Minibinder design against a Bacillales post-transcriptional regulator

The target is a post-transcriptional regulator from Bacillales.

Target sequence: MTIRYKELFDHVDVVLQSKLEEFHFLQYQSLTEEELWNYCIDRKWRKKEIASLSISEVVATIFDLTASEVLNYHRFVSHQALDLQSELAAVLFNSGNADI

Starting binder sequence: MSEEDAKEIYRFALRNKFRIYLWKGELPSADILIEALVEAFRERGIDDPVPEEVIEEARERVEKARQ

Co-folded model of the target and the binder:
Amino acid sequence: MTIRYKELFDHVDVVLQSKLEEFHFLQYQSLTEEELWNYCIDRKWRKKEIASLSISEVVATIFDLTASEVLNYHRFVSHQALDLQSELAAVLFNSGNADI
Amino acid sequence: MSEEDAKEIYRFALRNKFRIYLWKGELPSADILIEALVEAFRERGIDDPVPEEVIEEARERVEKARQ
Repeated sequence: MTIRYKELFDHVDVVLQSKLEEFHFLQYQSLTEEELWNYCIDRKWRKKEIASLSISEVVATIFDLTASEVLNYHRFVSHQALDLQSELAAVLFNSGNADI
Repeated sequence: MSEEDAKEIYRFALRNKFRIYLWKGELPSADILIEALVEAFRERGIDDPVPEEVIEEARERVEKARQ
């Protein structure tokens, strides 16, 4: 799995870890550092030149994240993937275990 | 890492860790708070010293919370 904008990520890794500690304390223990990072890239900075963001901008964005917005985004992405997997599983189940 | 970048990162981590202590119903000393930051940063490979401004902010936040 590849970390997008790795140079910037490495500079703020500890910020992401600190924010993740907050979310885990608030009972969102399934959230990962990568999910926070990808949400920032895909939603918070979608119209920005990400490689040139200042550390101050990155820190401010991460500080204001809520667990619900990150979780809702990644549930949407996972729902699309799970819908495809569920359709495939239903096809395989019907094929391999058809009623007589 | 520049001095300004390190300051921003440490300040964020201080504010966030202090907030978590308060949510737990705890009030740490400034020393405990700074030691927790240093440990977390060392685990991520950051050996930069804690800026004096961040140490002073830790003391201020702890003192205000005692009032």

All structures and binding outcomes here are predictions from modelled interfaces, not measurements.

Candidate 1 makes the substitutions Ala13Leu and Phe18Leu in the binder's first helix and far outperforms the starting design in silico. Ala13 only grazes target Ser18, whereas the longer leucine reaches target Val14, plausibly adding hydrophobic burial. Binder position 18 makes no lasting target contact either way, though the two effects are not separated. This becomes the running best.

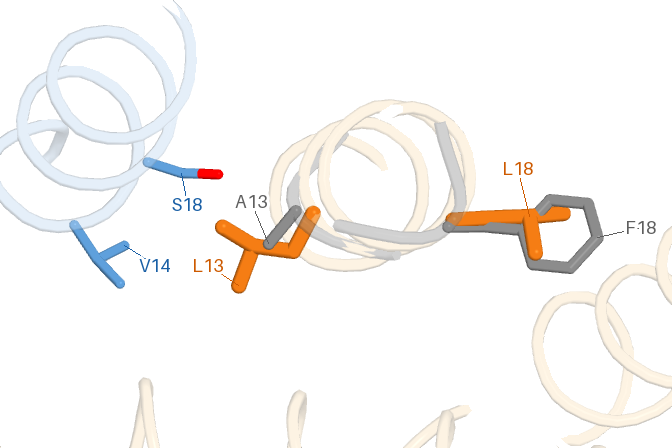
Ala13Leu and Phe18Leu near target Val14 and Ser18, with old side chains gray, new ones orange and target residues blue. Dashes in these pictures mark polar contacts in a single prediction; some don't hold up in repeat predictions, and the text doesn't count them.

Candidate 2 tries Glu8Arg and Phe12Leu in the first helix, and the predicted effect is strongly negative. Glu8 rests against target Ser56, and Phe12 covers a largely hydrophobic patch of target Val15, Lys19, Val59, Ile62 and Phe63. The variant cannot be placed reliably, leaving the roles of charge reversal and lost bulk unresolved.

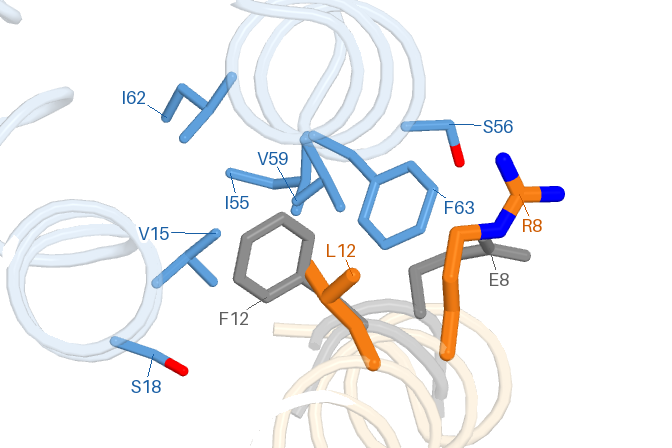
Phe12Leu and Glu8Arg beside target Val15, Ser56, Val59, Ile62 and Phe63.

Candidate 3, with Lys24Pro in the first helix and Phe41Ile in the second, is expected to be a much weaker binder. The original residues lie against target Phe25 and Val14, respectively. No dependable binding mode emerges; proline may distort the helix, and isoleucine may not match the ring's reach.

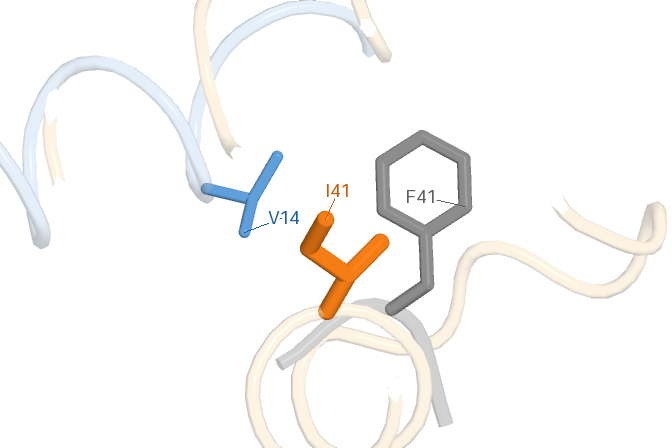
Phe41Ile near target Val14, with the variant overlaid on the earlier design's pose.

With Phe12Gln and Ile20Leu in candidate 4, the modelled interaction gets much weaker. Gln12 keeps target Val59 and Phe63 but gives up Val15, Lys19 and Ile62. Leu20, further along the first helix, meets target Glu21 and Glu22 just as isoleucine does. Reduced coverage may matter in this combination, but so may the altered shape at position 20.

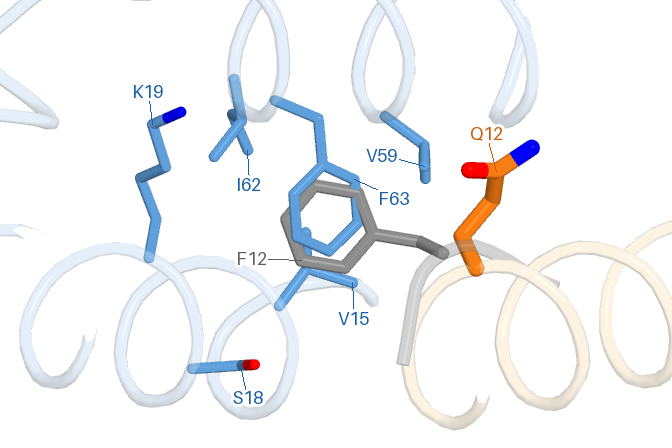
Phe12Gln beside target Val15, Lys19, Val59, Ile62 and Phe63.

Candidate 5 combines Leu13Met with Ala40Leu in the second helix and is predicted to bind far more weakly. Met13 retains target Val14 and adds Ser18, while Leu40 loses alanine's marginal contact with Val14. Binder Arg44 also loses target Gln17 and its salt bridge to target Glu33, so the larger side chains may unsettle their surroundings.

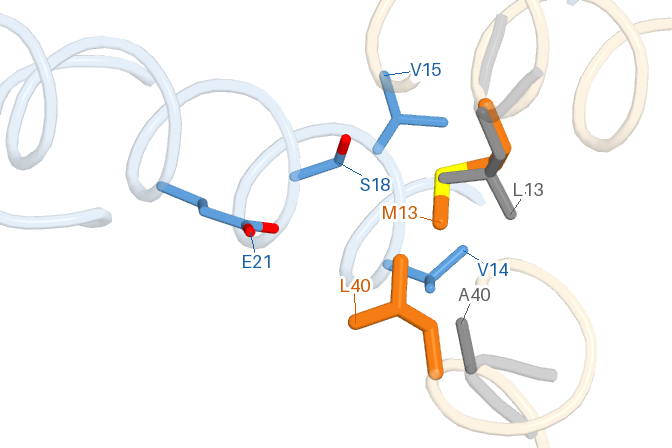
Leu13Met and Ala40Leu near target Val14, Val15, Ser18 and Glu21.

Candidate 6 carries Phe12Leu, Leu13Lys and Arg19Asn and underperforms badly in silico. In the running best, these first-helix residues cover the target's hydrophobic patch, touch its Val14 and form a salt bridge with its Glu22, respectively. The variant's placement is uncertain, but a charge beside valine and the loss of an ion pair could both be costly.

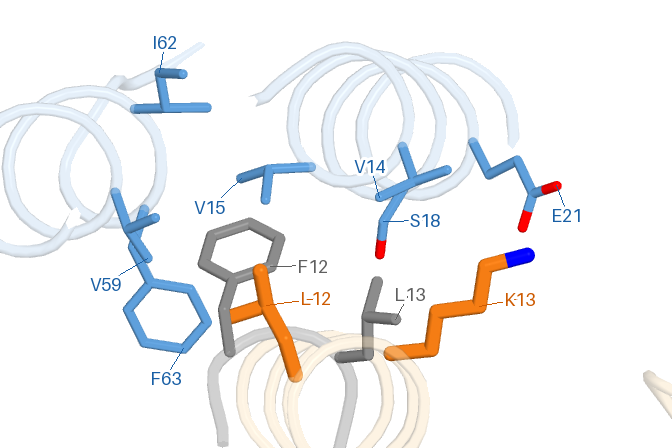
Phe12Leu and Leu13Lys near target Val14, Val15, Val59, Ile62 and Phe63.

For Ile9Glu and Ile20Val, both in the first helix of candidate 7, the predicted effect is strongly negative. Ile9 sits against target Val15 and Ile55, a nonpolar setting ill-suited to a carboxylate, and valine may fall short of Ile20's contacts with target Glu21 and Glu22. Without a trustworthy model of the complex, both explanations are tentative.

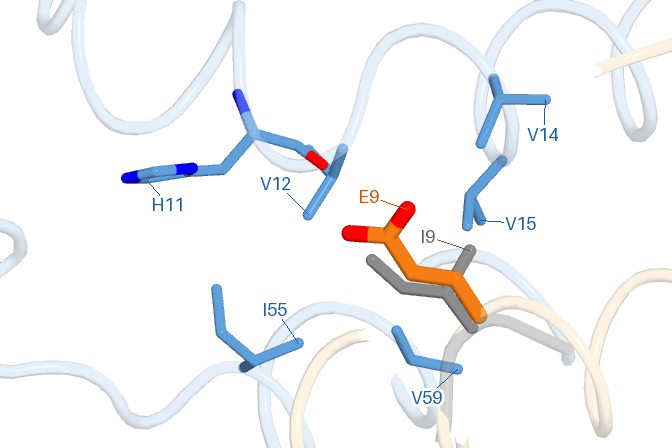
Ile9Glu among target His11, Val14, Val15, Ile55 and Val59.

Candidate 8 introduces Leu13Phe, Ala40Pro and Phe41Leu and is expected to be a far weaker binder. Phe13 adds target Ser18 to its Val14 contact, Leu41 still touches Val14, and Pro40 has no steady partner. Binder Ile9 loses target Ile55, and binder Arg44 loses target Glu33. Proline may disturb the second helix, though its effect is not isolated.

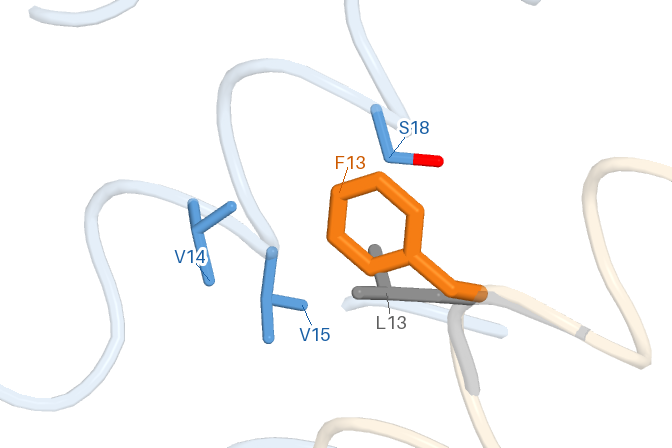
Leu13Phe beside target Val14, Val15 and Ser18.

Candidate 9, with Phe12Ala and Arg44Leu, is predicted to bind much more weakly. Ala12 only brushes target Val59 and Phe63. In the second helix, Leu44 keeps target Val14 but drops arginine's contact with target Gln17 and its salt bridges to target Asp13 and Glu33. Losing coverage and polar contacts together is a plausible cause.

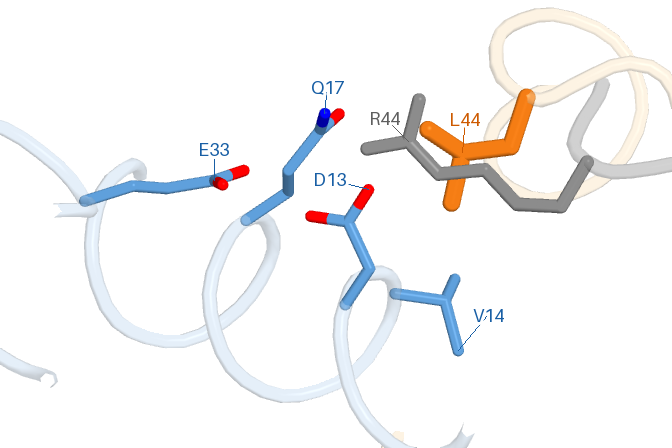
Arg44Leu near target Asp13, Val14, Gln17 and Glu33.

Arg19Asn and Ala40Leu make up candidate 10, and the modelled interaction gets far weaker. Arg19 pairs with target Glu22 and touches target Phe63, despite sitting near the like-charged target Lys19; the shorter, neutral asparagine holds none of these. Leu40 now meets target Val14, but binder Arg44 again loses target Glu33. The missing salt bridges may outweigh the added packing.

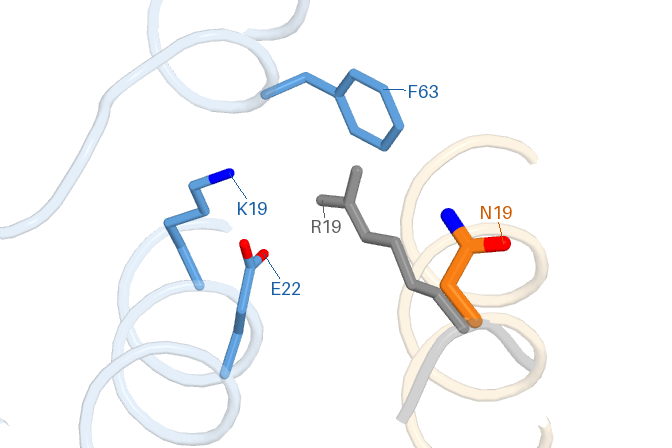
Arg19Asn beside target Lys19, Glu22 and Phe63.

Candidate 11 pairs Phe12Tyr with Arg44Met and underperforms by a wide margin in silico. Tyr12 keeps target Val15, Val59 and Phe63 but loses Lys19 and Ile62, perhaps because its hydroxyl shifts the ring. Met44 touches target Asp13 and Val14 but cannot form arginine's salt bridges.

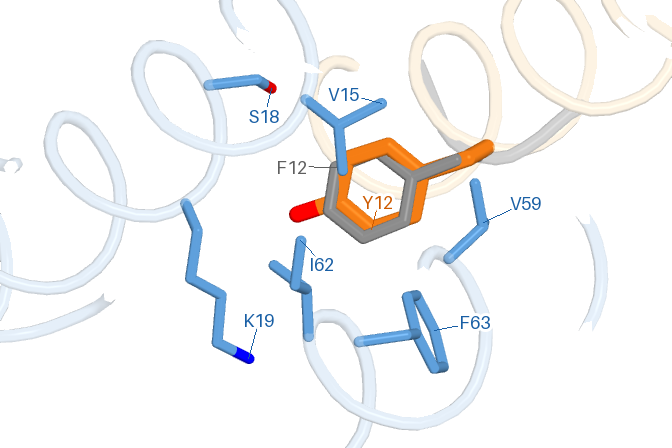
Phe12Tyr beside target Val15, Lys19, Val59, Ile62 and Phe63.

Candidate 12 makes Ile9Val and Asn16Lys in the first helix, with a strongly negative predicted effect. Asn16 hydrogen-bonds to target Ser18, backbone included, and Ile9 contacts target Val15 and Ile55. The variant has no reliable placement; lysine may suit that close polar site poorly, and valine offers less hydrophobic surface.

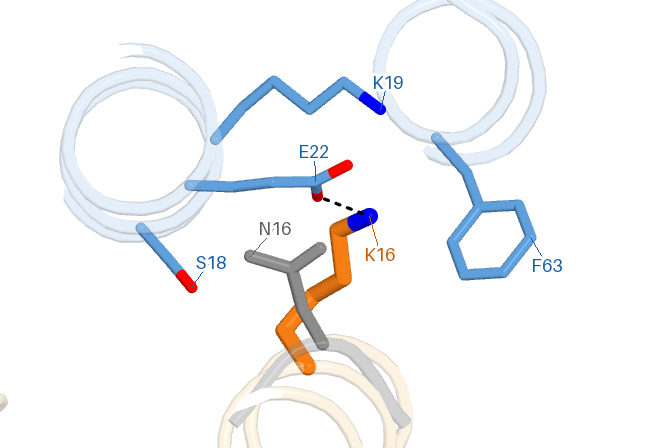
Asn16Lys near target Ser18, Lys19, Glu22 and Phe63.

Candidate 13, with Trp23Met in the first helix and Arg61Leu in the third, is predicted to bind more tightly. Met23 keeps tryptophan's contacts with target Phe25 and Leu26 but not Glu22, while position 61 has no steady target contact before or after. Binder Asn16 trades its hydrogen bond to the target's Ser18 backbone for bonds to the Lys19 backbone and Glu22. The slimmer methionine may let the helix settle differently, though Leu61 could contribute indirectly. This is the new running best.

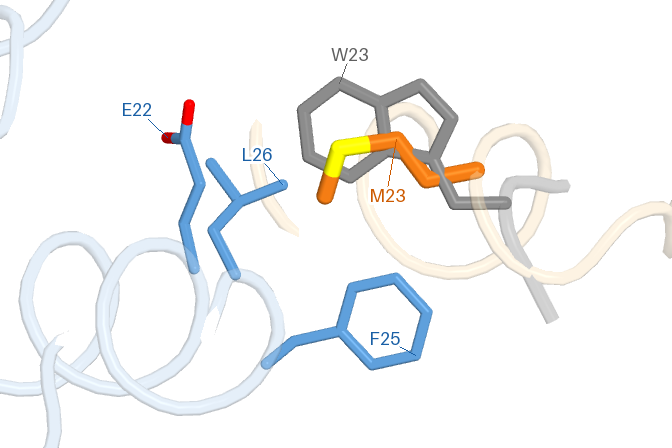
Trp23Met beside target Glu22, Phe25 and Leu26.

With Leu13Phe, Lys17His and Ile20Arg, candidate 14 is expected to be a much weaker binder. The original first-helix residues touch target Val14, form a salt bridge with target Glu21, and lie across Glu21 and Glu22, respectively. Mostly neutral histidine would probably forfeit the salt bridge, but the complex is too uncertain to assign a cause.

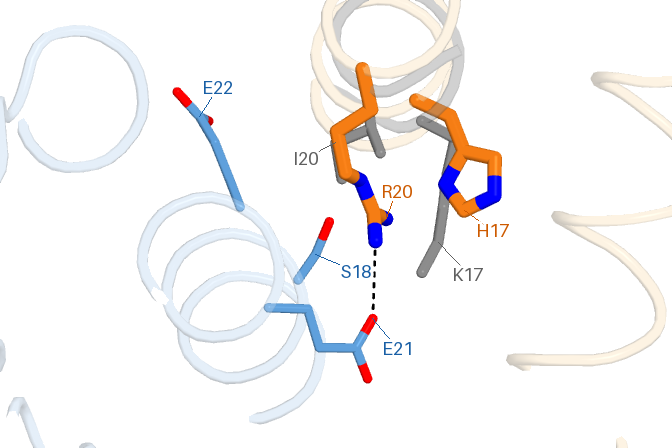
Ile20Arg and Lys17His near target Ser18, Glu21 and Glu22.

Candidate 15 combines Phe12Gln, Asn16His and Arg44Gln and outperforms the running best in silico. Gln12 again keeps only target Val59 and Phe63. His16 preserves asparagine's hydrogen bonds to target Ser18 and Glu22, drops the one to the Lys19 backbone, and adds contact with Phe63. Gln44 gives up the salt bridge to target Asp13 but touches both Asp13 and Val14, and binder Lys17 gains a hydrogen bond to target Ser18. Since Gln12 also appears in candidate 4, its value may depend on its neighbours, with histidine perhaps making up for the lost ring. All three substitutions carry forward.

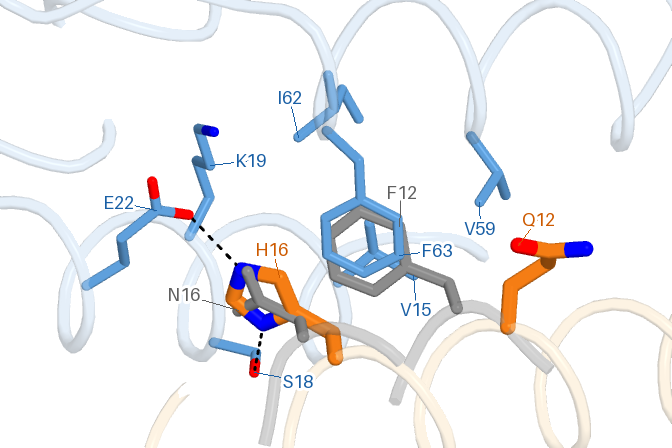
Asn16His and Phe12Gln near target Ser18, Lys19, Glu22, Val59 and Phe63.

In candidate 16, Met1Tyr and Lys17Leu make the modelled interaction much weaker. Met1, in the N-terminal loop, rests on target His11 and Ile55. Leucine cannot reproduce Lys17's hydrogen bond to target Ser18 or salt bridge to target Glu21, a possible cause, though the variant yields no dependable binding mode.

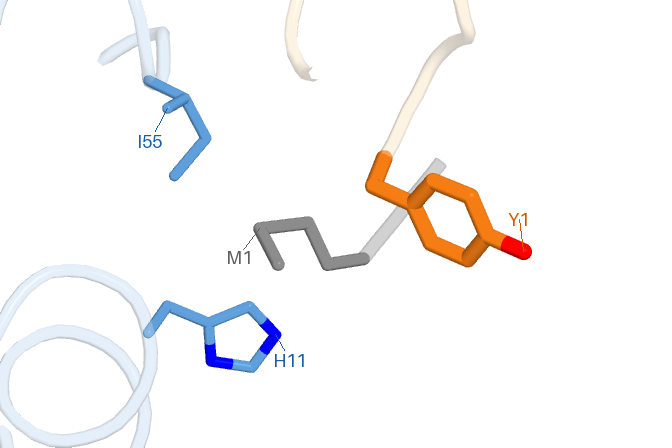
Met1Tyr beside target His11 and Ile55.

Candidate 17 tries Asp5Val and His16Asn in the first helix and is predicted to bind far more weakly. Val5 touches target Ile55, as aspartate does. Asn16 still hydrogen-bonds to target Ser18 and touches Phe63, but the bond to Glu22 disappears, as does binder Lys17's bond to Ser18. This suggests histidine supports the polar network, although Val5 may share responsibility.

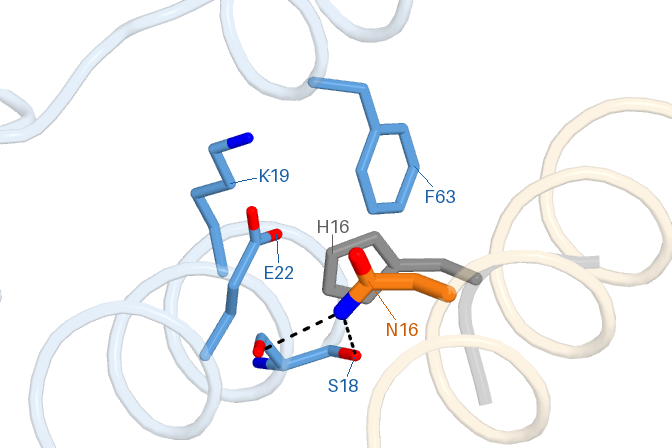
His16Asn near target Ser18, Lys19, Glu22 and Phe63.

The best design overall is candidate 15, which far outperforms the start in silico and has a confidently modelled interface. It carries Phe12Gln, Ala13Leu, Asn16His, Phe18Leu, Trp23Met, Arg44Gln and Arg61Leu.

Final binder sequence: MSEEDAKEIYRQLLRHKLRIYLMKGELPSADILIEALVEAFREQGIDDPVPEEVIEEARELVEKARQ

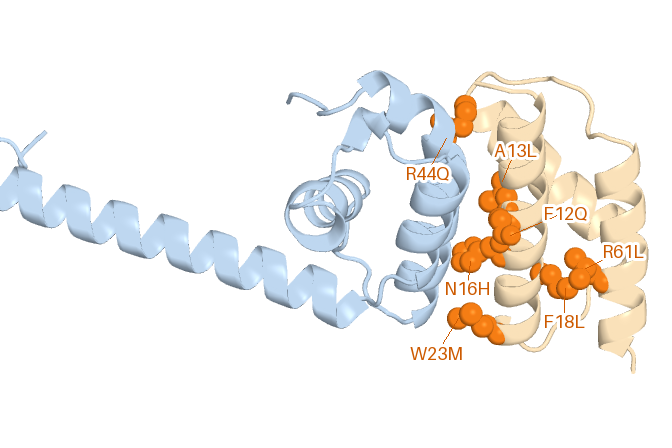
The final complex, with the target pale blue, the binder pale orange and side chains that differ from the start as orange spheres.

The predictions favor a binder whose first helix carries most of the interface, with a polar centre between hydrophobic contacts. At the centre, binder His16 hydrogen-bonds to target Ser18 and Glu22, while positive side chains at binder positions 17 and 19 pair with target Glu21 and Glu22. Around it, the favored nonpolar residues are binder Met1 and Ile9 against target Ile55, Leu13 and Phe41 against target Val14, Ile20 across the two glutamates, and Met23 against target Phe25 and Leu26. Binder position 12 covers target Val59 and Phe63, and glutamine serves there in the company of His16 and Gln44.

The predictions disfavor designs with helix prolines, charges at binder positions 9 or 13, loss of the positive charge at 17 or 19, leucine at 40, or nonpolar residues at 44. Because substitutions are always tested in groups, these preferences are inferences from combinations.